The target is a bacterial CENP-V/GFA domain-containing protein.

Target sequence: MATTYEGGCACSAVRFRLTSEPMFVHCCHCTECQRLTGSAFAINALIEADRVHLLRGTPQARVVPTDPGRTRTEFRCPDCGVALWGHHPDLGDRVALVHAGTLDHGRELVPQAHCFTQSRLPWVLLPPDVHAADAHYELEACWPASSLARLDAALEPE

Starting minibinder: WDRERYEYYKRFIQALYARRLARFEKKVKEKGVKSPEERAKLVAEFQAKLEEQMERKLAEYEKRLRA

Backbone model:
């Protein structure tokens, strides 16, 4: 309510909103994310999948490579192809990684950690005090206790 | 095969399951269902199931990384 978490694709055929703030926001510099976005990194806003609500349209699922021998699901606008969010096999279908760049006010979501900086483009500079890891950061070192509780609830078997 | 990704996933799943076990123990205590000895047995059985699940997940992860 106080902060608007609406977003959409480039052509407005798909619009959505987050019904809460994300659990955590991270910036991933891995080469897979660079290829996936065609950019220097992906900015992922992690949130419970059932808190991503469609306002307009229906994105299409695409299965794409992620790790060697593994795939992830990406949801894209069927008209313009913009990727809106996805699921990673490590986190399952109940956690969404929303592309922060598709949120109208996504510039206000400051990454709380950076991962895979070992493949960071050399001209991309990081804030001096942010958590940064060569590979993946340790969740318990980076995530607040309240965010870990949200993740645990989302991953708990029903 | 990426050993670093495997070792990260292993730590991730171990921490997740440790938090699950802690929550289960709290739920059992809050219900006041059984004696302390019976609660310890329920927790141990749950822990054994979680460890079995973790071993399967790690084995599957390793196979996919090596493919």
């Amino acid at each position: 309510m106080a902060t608007t978490y609406e977003g959409g694709c480039a052509c407005s055929a798909v619009r959505f909103r987050l019904t809460s703030e994300p659990m955590f926001v991270h910036c991933c510099h891995c080469t897979e994310c660079q290829r996936l976005t065609g950019s220097a990194f992906a900015i992922n806003a992690l949130i419970e999948a059932d808190r991503v609500h469609l306002l307009r349209g229906t994105p299409q699922a695409r299965v794409v490579p992620t790790d060697p021998g593994r795939t992830r699901t990406e949801f894209r606008c069927p008209d313009c192809g913009v990727a809106l969010w996805g699921h990673h096999p490590d986190l399952g279908d109940r956690v969404a990684l929303v592309h922060a760049g598709t949120l109208d006010h996504g510039r206000e979501l400051v990454p709380q950690a950076h991962c895979f900086t070992q493949s960071r483009l050399p001209w991309v500079l990081l804030p001096p005090d942010v958590h940064a890891a060569d590979a993946h950061y340790e969740l318990e070192a980076c995530w607040p206790a309240s965010s870990l509780a949200r993740l645990d609830a989302a991953l708990e078997p029903e | 095969w990426d050993r670093e990704r495997y070792e990260y996933y292993k730590r991730f799943i171990q921490a997740l399951y440790a938090r699950r076990l802690a929550r289960f123990e709290k739920k059992v205590k809050e219900k006041g269902v059984k004696s302390p000895e019976e609660r310890a047995k329920l927790v141990a059985e749950f822990q054994a199931k979680l460890e079995e699940q973790m071993e399967r997940k790690l084995a599957e992860y390793e196979k996919r990384l090596r493919a």

Every structure and outcome described here comes from a computed model of the interface, and none was measured in a laboratory.

## Design 1: Arg5→Met

Arg5, in the binder's first helix, forms salt bridges with target Glu32 and Asp67 and packs against the latter. Replacing it with methionine is predicted to be very harmful. The model no longer places the binder with confidence, probably because the starting pose relies on a charge pairing that a neutral side chain cannot supply. The starting sequence remains the parent, the best design so far and the basis for the next.

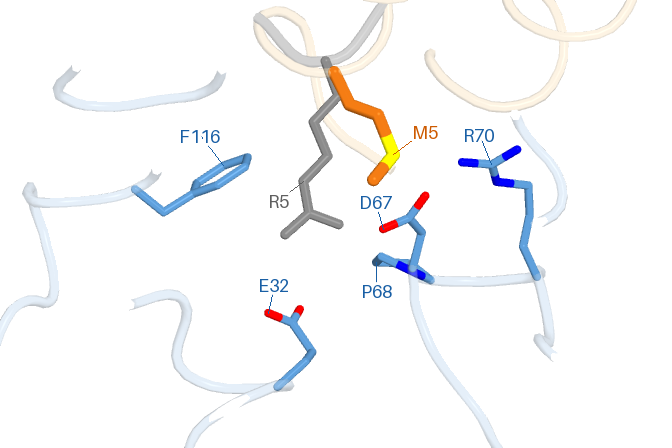
Arg5→Met overlaid on the parent's pose near target Glu32, Asp67 and Arg70, with the old side chain gray, the new one orange and target residues blue. Here and below, any dashes link polar atoms that lie close in one sampled model; the discussion ignores those that don't recur across predictions.

## Design 2: Tyr61→Glu

Tyr61, in the second helix, lies against target Arg70 and hydrogen-bonds to it. The substitution is predicted to be helpful, and this design becomes the parent.

Glu61 has no stable partner here, but the binder shifts. Its Tyr8 gains packing on target Asp134 and Ala135 while losing a hydrogen bond to His136, and its Phe12 leaves target Leu91 and Leu139. Binder Glu4 also approaches the similarly charged target Asp134. An acid may suit the neighborhood of Arg70, though the contacts do not directly explain the gain.

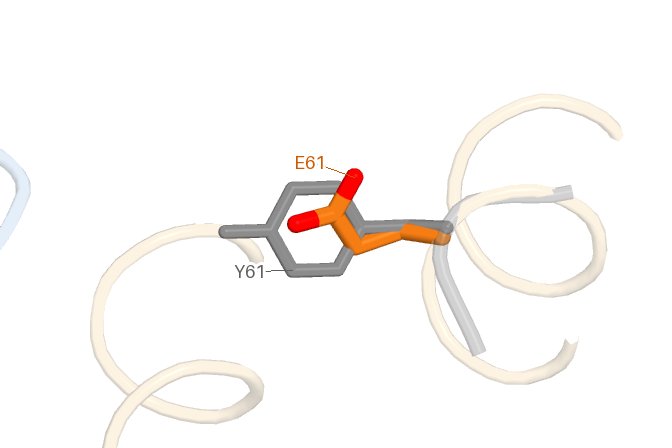
Tyr61→Glu with the two binders superimposed and no target residue close enough to draw.

## Design 3: Arg64→Glu

Near the end of the second helix, Arg64 packs on target Asp67 and Arg70, despite sharing the latter's charge. Reversing that charge is predicted to be very harmful: no reliable pose remains, and the parent stays. Glutamate might complement Arg70, but it plausibly repels Asp67 and offers less surface for packing.

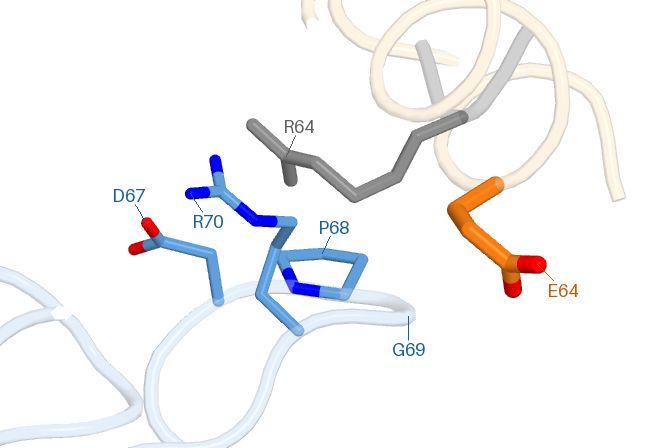
Arg64→Glu beside target Asp67, Pro68 and Arg70.

## Design 4: Arg11→Phe/Phe12→Met/Lys57→Glu

In the parent, Arg11 pairs with target Glu138, Phe12 rests on target Asp90 and His136, and Lys57 reaches from the second helix to form a salt bridge with that same Asp90. Together the substitutions are predicted to be severely harmful, and they are discarded. The binder's placement becomes uncertain. Removing positive partners for the target's acids and putting glutamate near Asp90 are likely causes, but their effects cannot be separated.

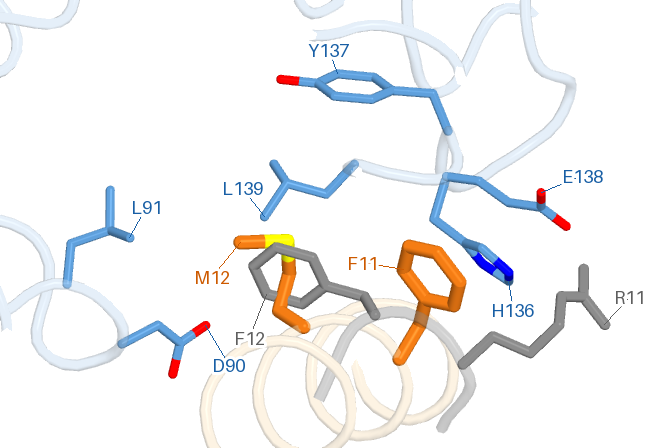
Arg11→Phe and Phe12→Met near target Asp90, His136 and Glu138.

## Design 5: Arg5→Glu

In the current pose, Arg5 packs on target Phe116 and no longer makes its original salt bridges. Glutamate here is predicted to be harmless, though it offers no gain and is not kept. It preserves the Phe116 contact and hydrogen-bonds to target Gln118, while binder Glu4 moves away from target Asp134. The contrast with Design 1 suggests that the charge at position 5 matters only while the pose gives it acidic partners.

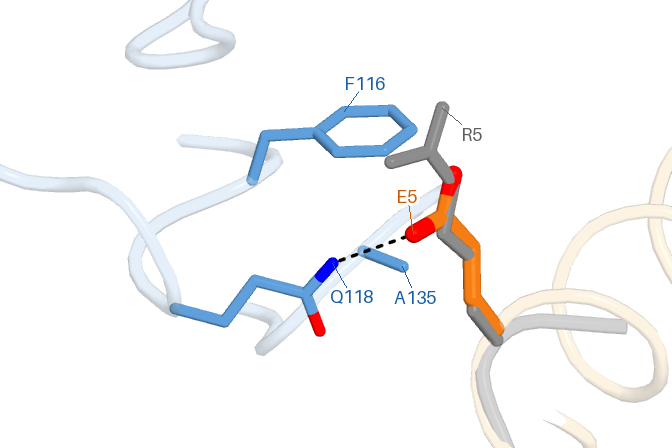
Arg5→Glu beside target Phe116 and Gln118.

## Design 6: Tyr8→Asn

Tyr8, in the first helix, lies along a target loop at Asp134, Ala135 and His136. The change to asparagine is predicted to be helpful and is carried forward. Asn8 still packs on Ala135 and His136 and adds a hydrogen bond to the His136 backbone, and binder Glu4 is no longer near Asp134. A short amide probably suits this site because it can reach the loop's main chain without crowding it.

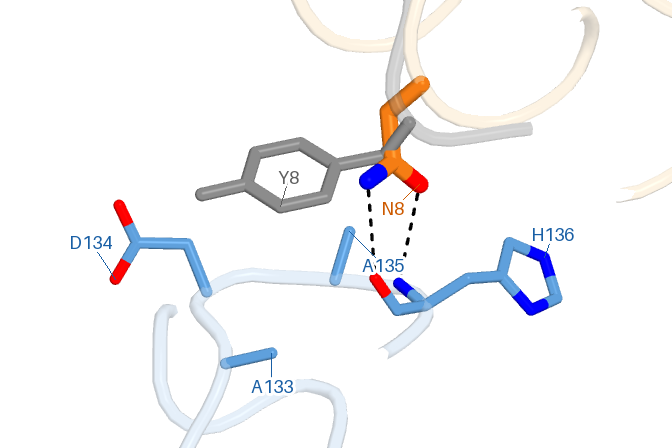
Tyr8→Asn against target Asp134, Ala135 and His136.

## Design 7: Asn8→Phe/Leu16→Asn/Phe46→Met

Asn8 holds the backbone of target His136, Leu16 packs on target Leu91 and Leu139, and Phe46, in the second helix, touches target Pro157. This combination is predicted to be very harmful and is dropped.

The binder moves. Phe8 merely packs on His136, Asn16 hydrogen-bonds to target Asp152, and Met46 has no consistent contact. Binder Arg5 finds salt bridges with target Asp67 and Asp90, but binder Tyr9 loses its hydrogen bond to Asp90. The new polar contacts apparently cannot replace the lost backbone bond and hydrophobic packing.

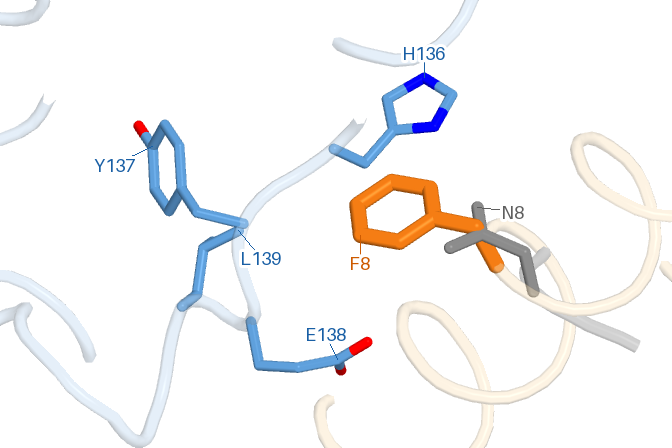
Asn8→Phe near target His136 and Tyr137, with the two binders superimposed.

## Design 8: Phe12→Leu/Arg23→Ser/Phe46→Leu

Phe12 touches target Asp90 and His136, and Phe46 touches target Pro157. Arg23, late in the first helix, lies across target Asp152, Ala153 and Glu156, forming a salt bridge with the last. Shrinking all three is predicted to be harmless, with no advantage, so the parent stands.

Leu12 keeps the His136 contact, Leu46 keeps Pro157, and Ser23 hydrogen-bonds to Glu156. Binder Arg20 gains a hydrogen bond to the backbone of target Leu155. Smaller side chains seem adequate here when the main partners are retained.

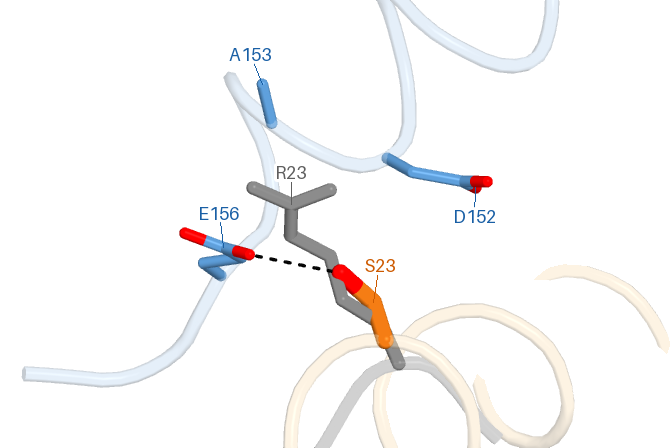
Arg23→Ser beside target Asp152, Ala153 and Glu156.

## Design 9: Phe12→Trp/Arg23→Thr/Lys27→Arg

Phe12 again starts against target Asp90 and His136, while Arg23 and Lys27, a helical turn apart, both form salt bridges with target Glu156. The prediction is that this set is helpful, and all three substitutions enter the parent.

Trp12 packs on His136, Thr23 packs on Glu156, and Arg27 maintains the salt bridge. Binder Phe24 now reaches target Pro157. The shorter threonine may let this end of the helix settle closer, but no single substitution can be credited.

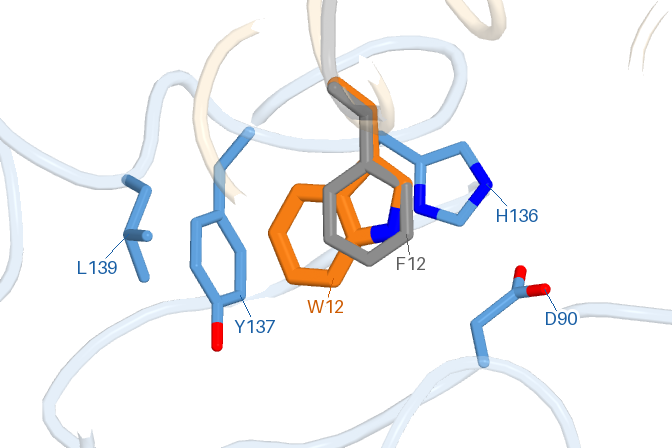
Phe12→Trp near target Asp90, His136 and Leu139.

## Design 10: Arg20→Leu

Arg20, in the first helix, packs on target Leu155. Leucine in its place is predicted to be harmful, and arginine stays. Leu20 actually touches more of the target, spanning Leu155, Glu156 and Pro157, but binder Phe24 loses Pro157. The branched side chain may displace a more useful neighbor, and it also removes a positive charge from an acidic region.

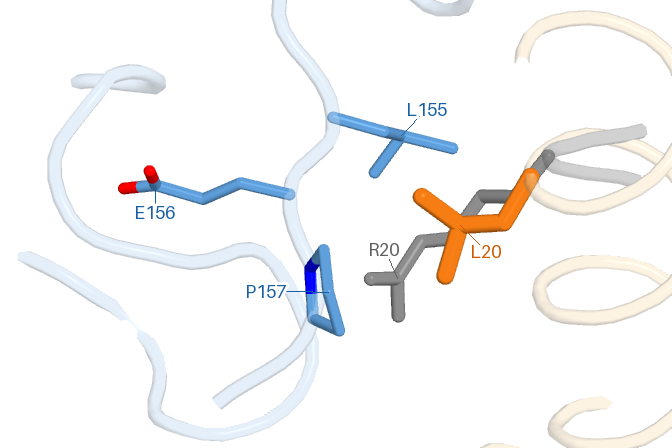
Arg20→Leu beside target Leu155, Glu156 and Pro157.

## Design 11: Arg5→Lys/Phe24→Ala/Phe46→Met

Arg5 rests on target Phe116, and Phe24 and Phe46 meet target Pro157 from different helices. The design is not adopted, because the three changes together are predicted to be harmful.

Lys5 and Met46 make no lasting contact, and Ala24 only grazes Pro157. New hydrogen bonds, from binder Tyr9 to target Arg70 and binder Arg20 to the target Asp90 backbone, do not compensate. Uncovering the proline, whose ring packs well against aromatic side chains, is a likely contributor.

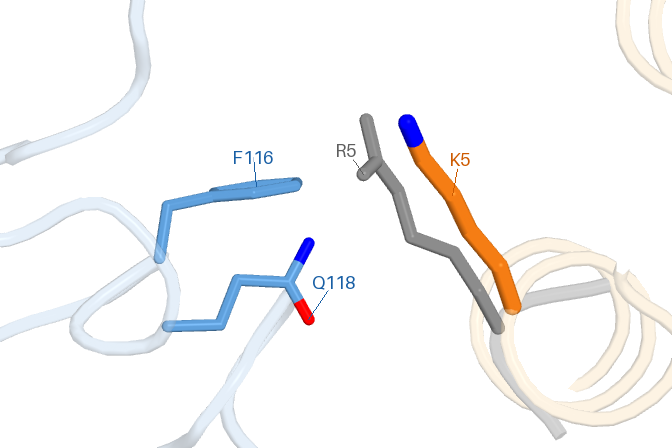
Arg5→Lys near target Phe116 and Gln118.

## Design 12: Ile13→Leu/Arg19→Asn/Phe24→Leu

Along the first helix, Ile13 packs on target Asp90 and Phe24 on target Pro157. Between them, Arg19 forms salt bridges with target Glu140 and Asp152 and lies against Leu148. Changing all three is predicted to be very harmful, so the parent is retained. The model finds no dependable pose. Arg19→Asn is the chief suspect, since a short neutral amide cannot bridge those acids, but it is not tested alone.

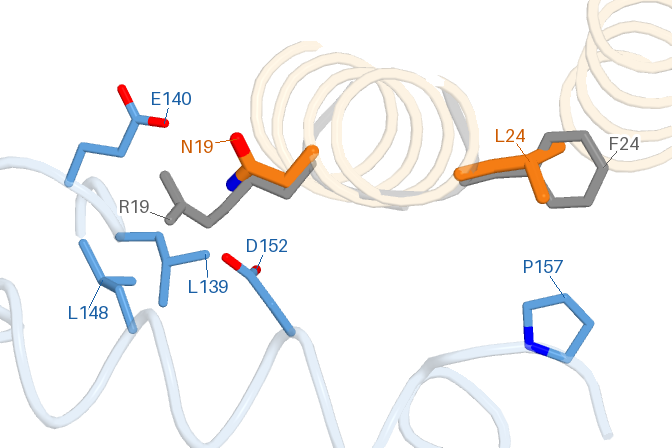
Arg19→Asn and Phe24→Leu overlaid on the parent's pose near target Glu140, Asp152 and Pro157.

## Design 13: Trp12→Arg/Leu16→Tyr/Arg64→Glu

Trp12 packs on target His136, Leu16 on target Leu91, and Arg64 on target Asp67, Pro68 and Arg70. A very harmful effect is predicted, and none of the changes is kept. The binder again lacks a well-defined position. Arg64→Glu had this effect alone in Design 3 and may be sufficient here, so little can be concluded about the other substitutions.

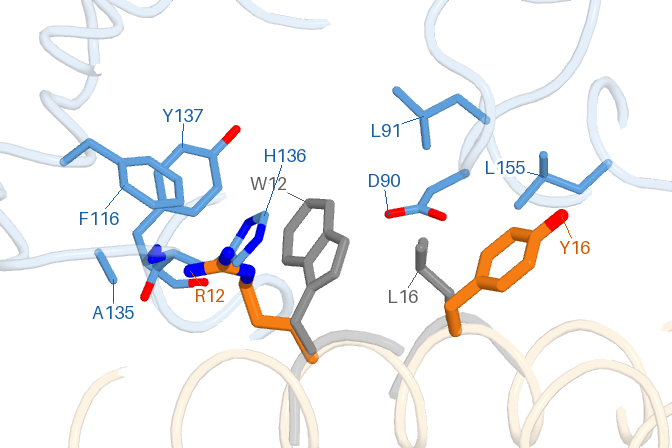
Trp12→Arg and Leu16→Tyr overlaid on the parent's pose near target Asp90, Leu91 and His136.

## Design 14: Leu50→Phe

Leu50, in the second helix, has no regular contact with the target. Phenylalanine is predicted to be harmful, and leucine is retained. Phe50 does not engage the target either, yet binder Phe24 loses target Pro157. The larger ring may disturb packing between the binder's helices, an indirect effect that the contacts cannot confirm.

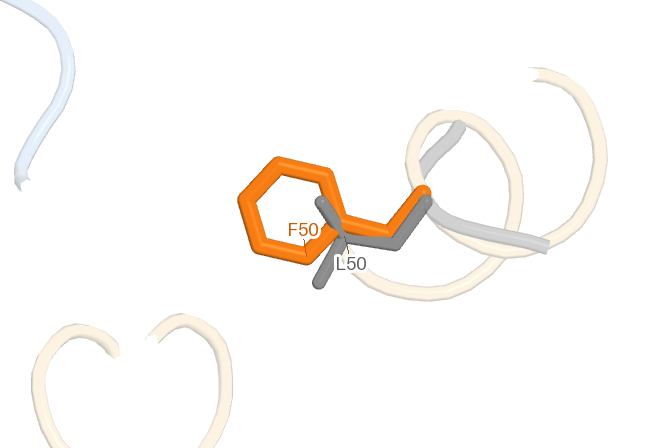
Leu50→Phe, with no target residue close enough to draw.

## Design 15: Tyr9→His/Arg11→Glu/Leu16→Gly

Tyr9 hydrogen-bonds to target Asp90 and packs on it and on His136. Arg11 by now has no stable partner, and Leu16 touches target Leu91. These substitutions are predicted to be highly harmful and are set aside.

His9 keeps the hydrogen bond, but neither Glu11 nor Gly16 holds the target. The binder shifts, with its Asn8 leaving target His136 and its Ile13 leaving Asp90, although its Lys49 gains target Pro157. Glycine removes a hydrophobic side chain and tends to destabilize helices, which may account for part of the loss.

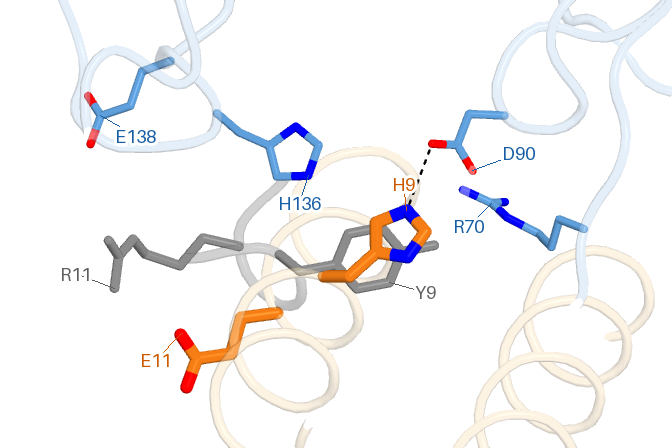
Tyr9→His and Arg11→Glu near target Asp90, His136 and Glu138.

## Design 16: Thr23→Asp

Thr23 packs against target Glu156. Aspartate at this position is predicted to be harmful, leaving the parent unchanged. Asp23 sits against the likewise negative target Asp152, and binder Phe24 loses target Pro157. Charge repulsion is the probable cause, consistent with this acidic patch accommodating arginine, serine and threonine in earlier designs.

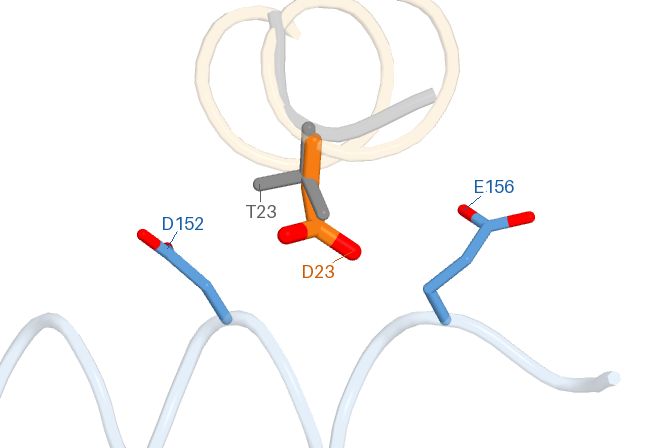
Thr23→Asp beside target Asp152 and Glu156.

## Design 17: Asn8→Thr/Arg19→Lys/Lys57→His

Asn8 hydrogen-bonds to the target His136 backbone, and Arg19 bridges target Glu140 and Asp152. Lys57 pairs with target Asp90 and hydrogen-bonds to the Pro89 backbone. Though chemically modest, the substitutions are predicted to be very harmful and are rejected. No pose is modelled with confidence. Lysine lacks arginine's broad guanidinium group, and threonine and histidine have less reach than the residues they replace, so several polar contacts may fail together.

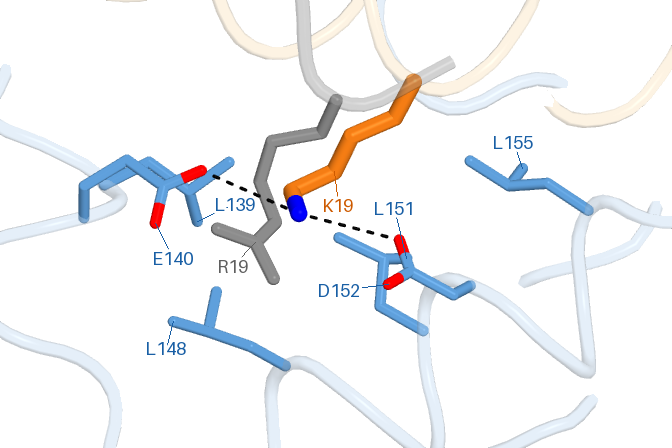
Arg19→Lys near target Glu140, Leu148 and Asp152.

## What the target favors

Design 9 is the best overall, carrying Tyr8→Asn/Phe12→Trp/Arg23→Thr/Lys27→Arg/Tyr61→Glu. It is predicted to be a large improvement on the start, with a confidently modelled interface in which binder Glu61 now forms a salt bridge with target Arg70.

Final minibinder: WDRERYENYKRWIQALYARRLATFEKRVKEKGVKSPEERAKLVAEFQAKLEEQMERKLAEEEKRLRA

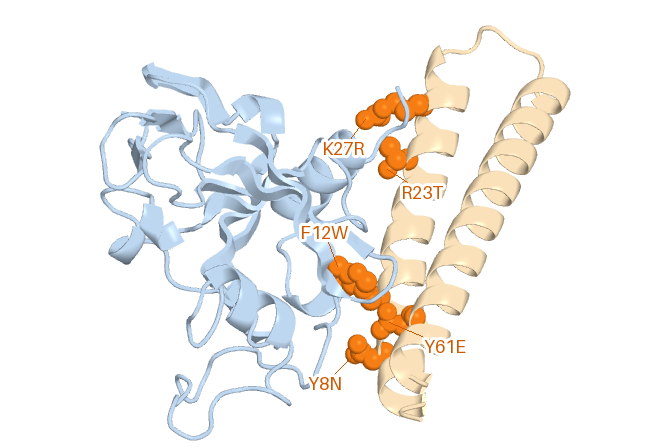
The final complex, with the target pale blue, the binder pale orange and side chains that differ from the start as orange spheres.

The predictions favor long, positive binder side chains facing the target's acids: Arg19 at Glu140 and Asp152, Arg27 at Glu156, Lys57 at Asp90, and Arg64 beside Asp67. They also favor Glu61 opposite target Arg70, and precise hydrogen bonding from Asn8 to the target His136 backbone and from Tyr9 to target Asp90.

Hydrophobic packing completes the modelled interface, with binder Trp12 on target His136, Leu16 on Leu91, and Phe24 and Phe46 on Pro157. Leucine appears tolerable at 12 and 46, position 23 suits a small neutral polar residue, and position 5 accepts either charge after the pose shifts. Many of these preferences rest on combined substitutions and remain tentative.

The clearest changes to avoid, according to the predictions, are acids at binder positions 23 and 64, leucine at 20 and phenylalanine at 50. The last two, like Asp23, pull binder Phe24 off target Pro157, so a substitution should be judged by what it does to neighboring contacts as well as its own.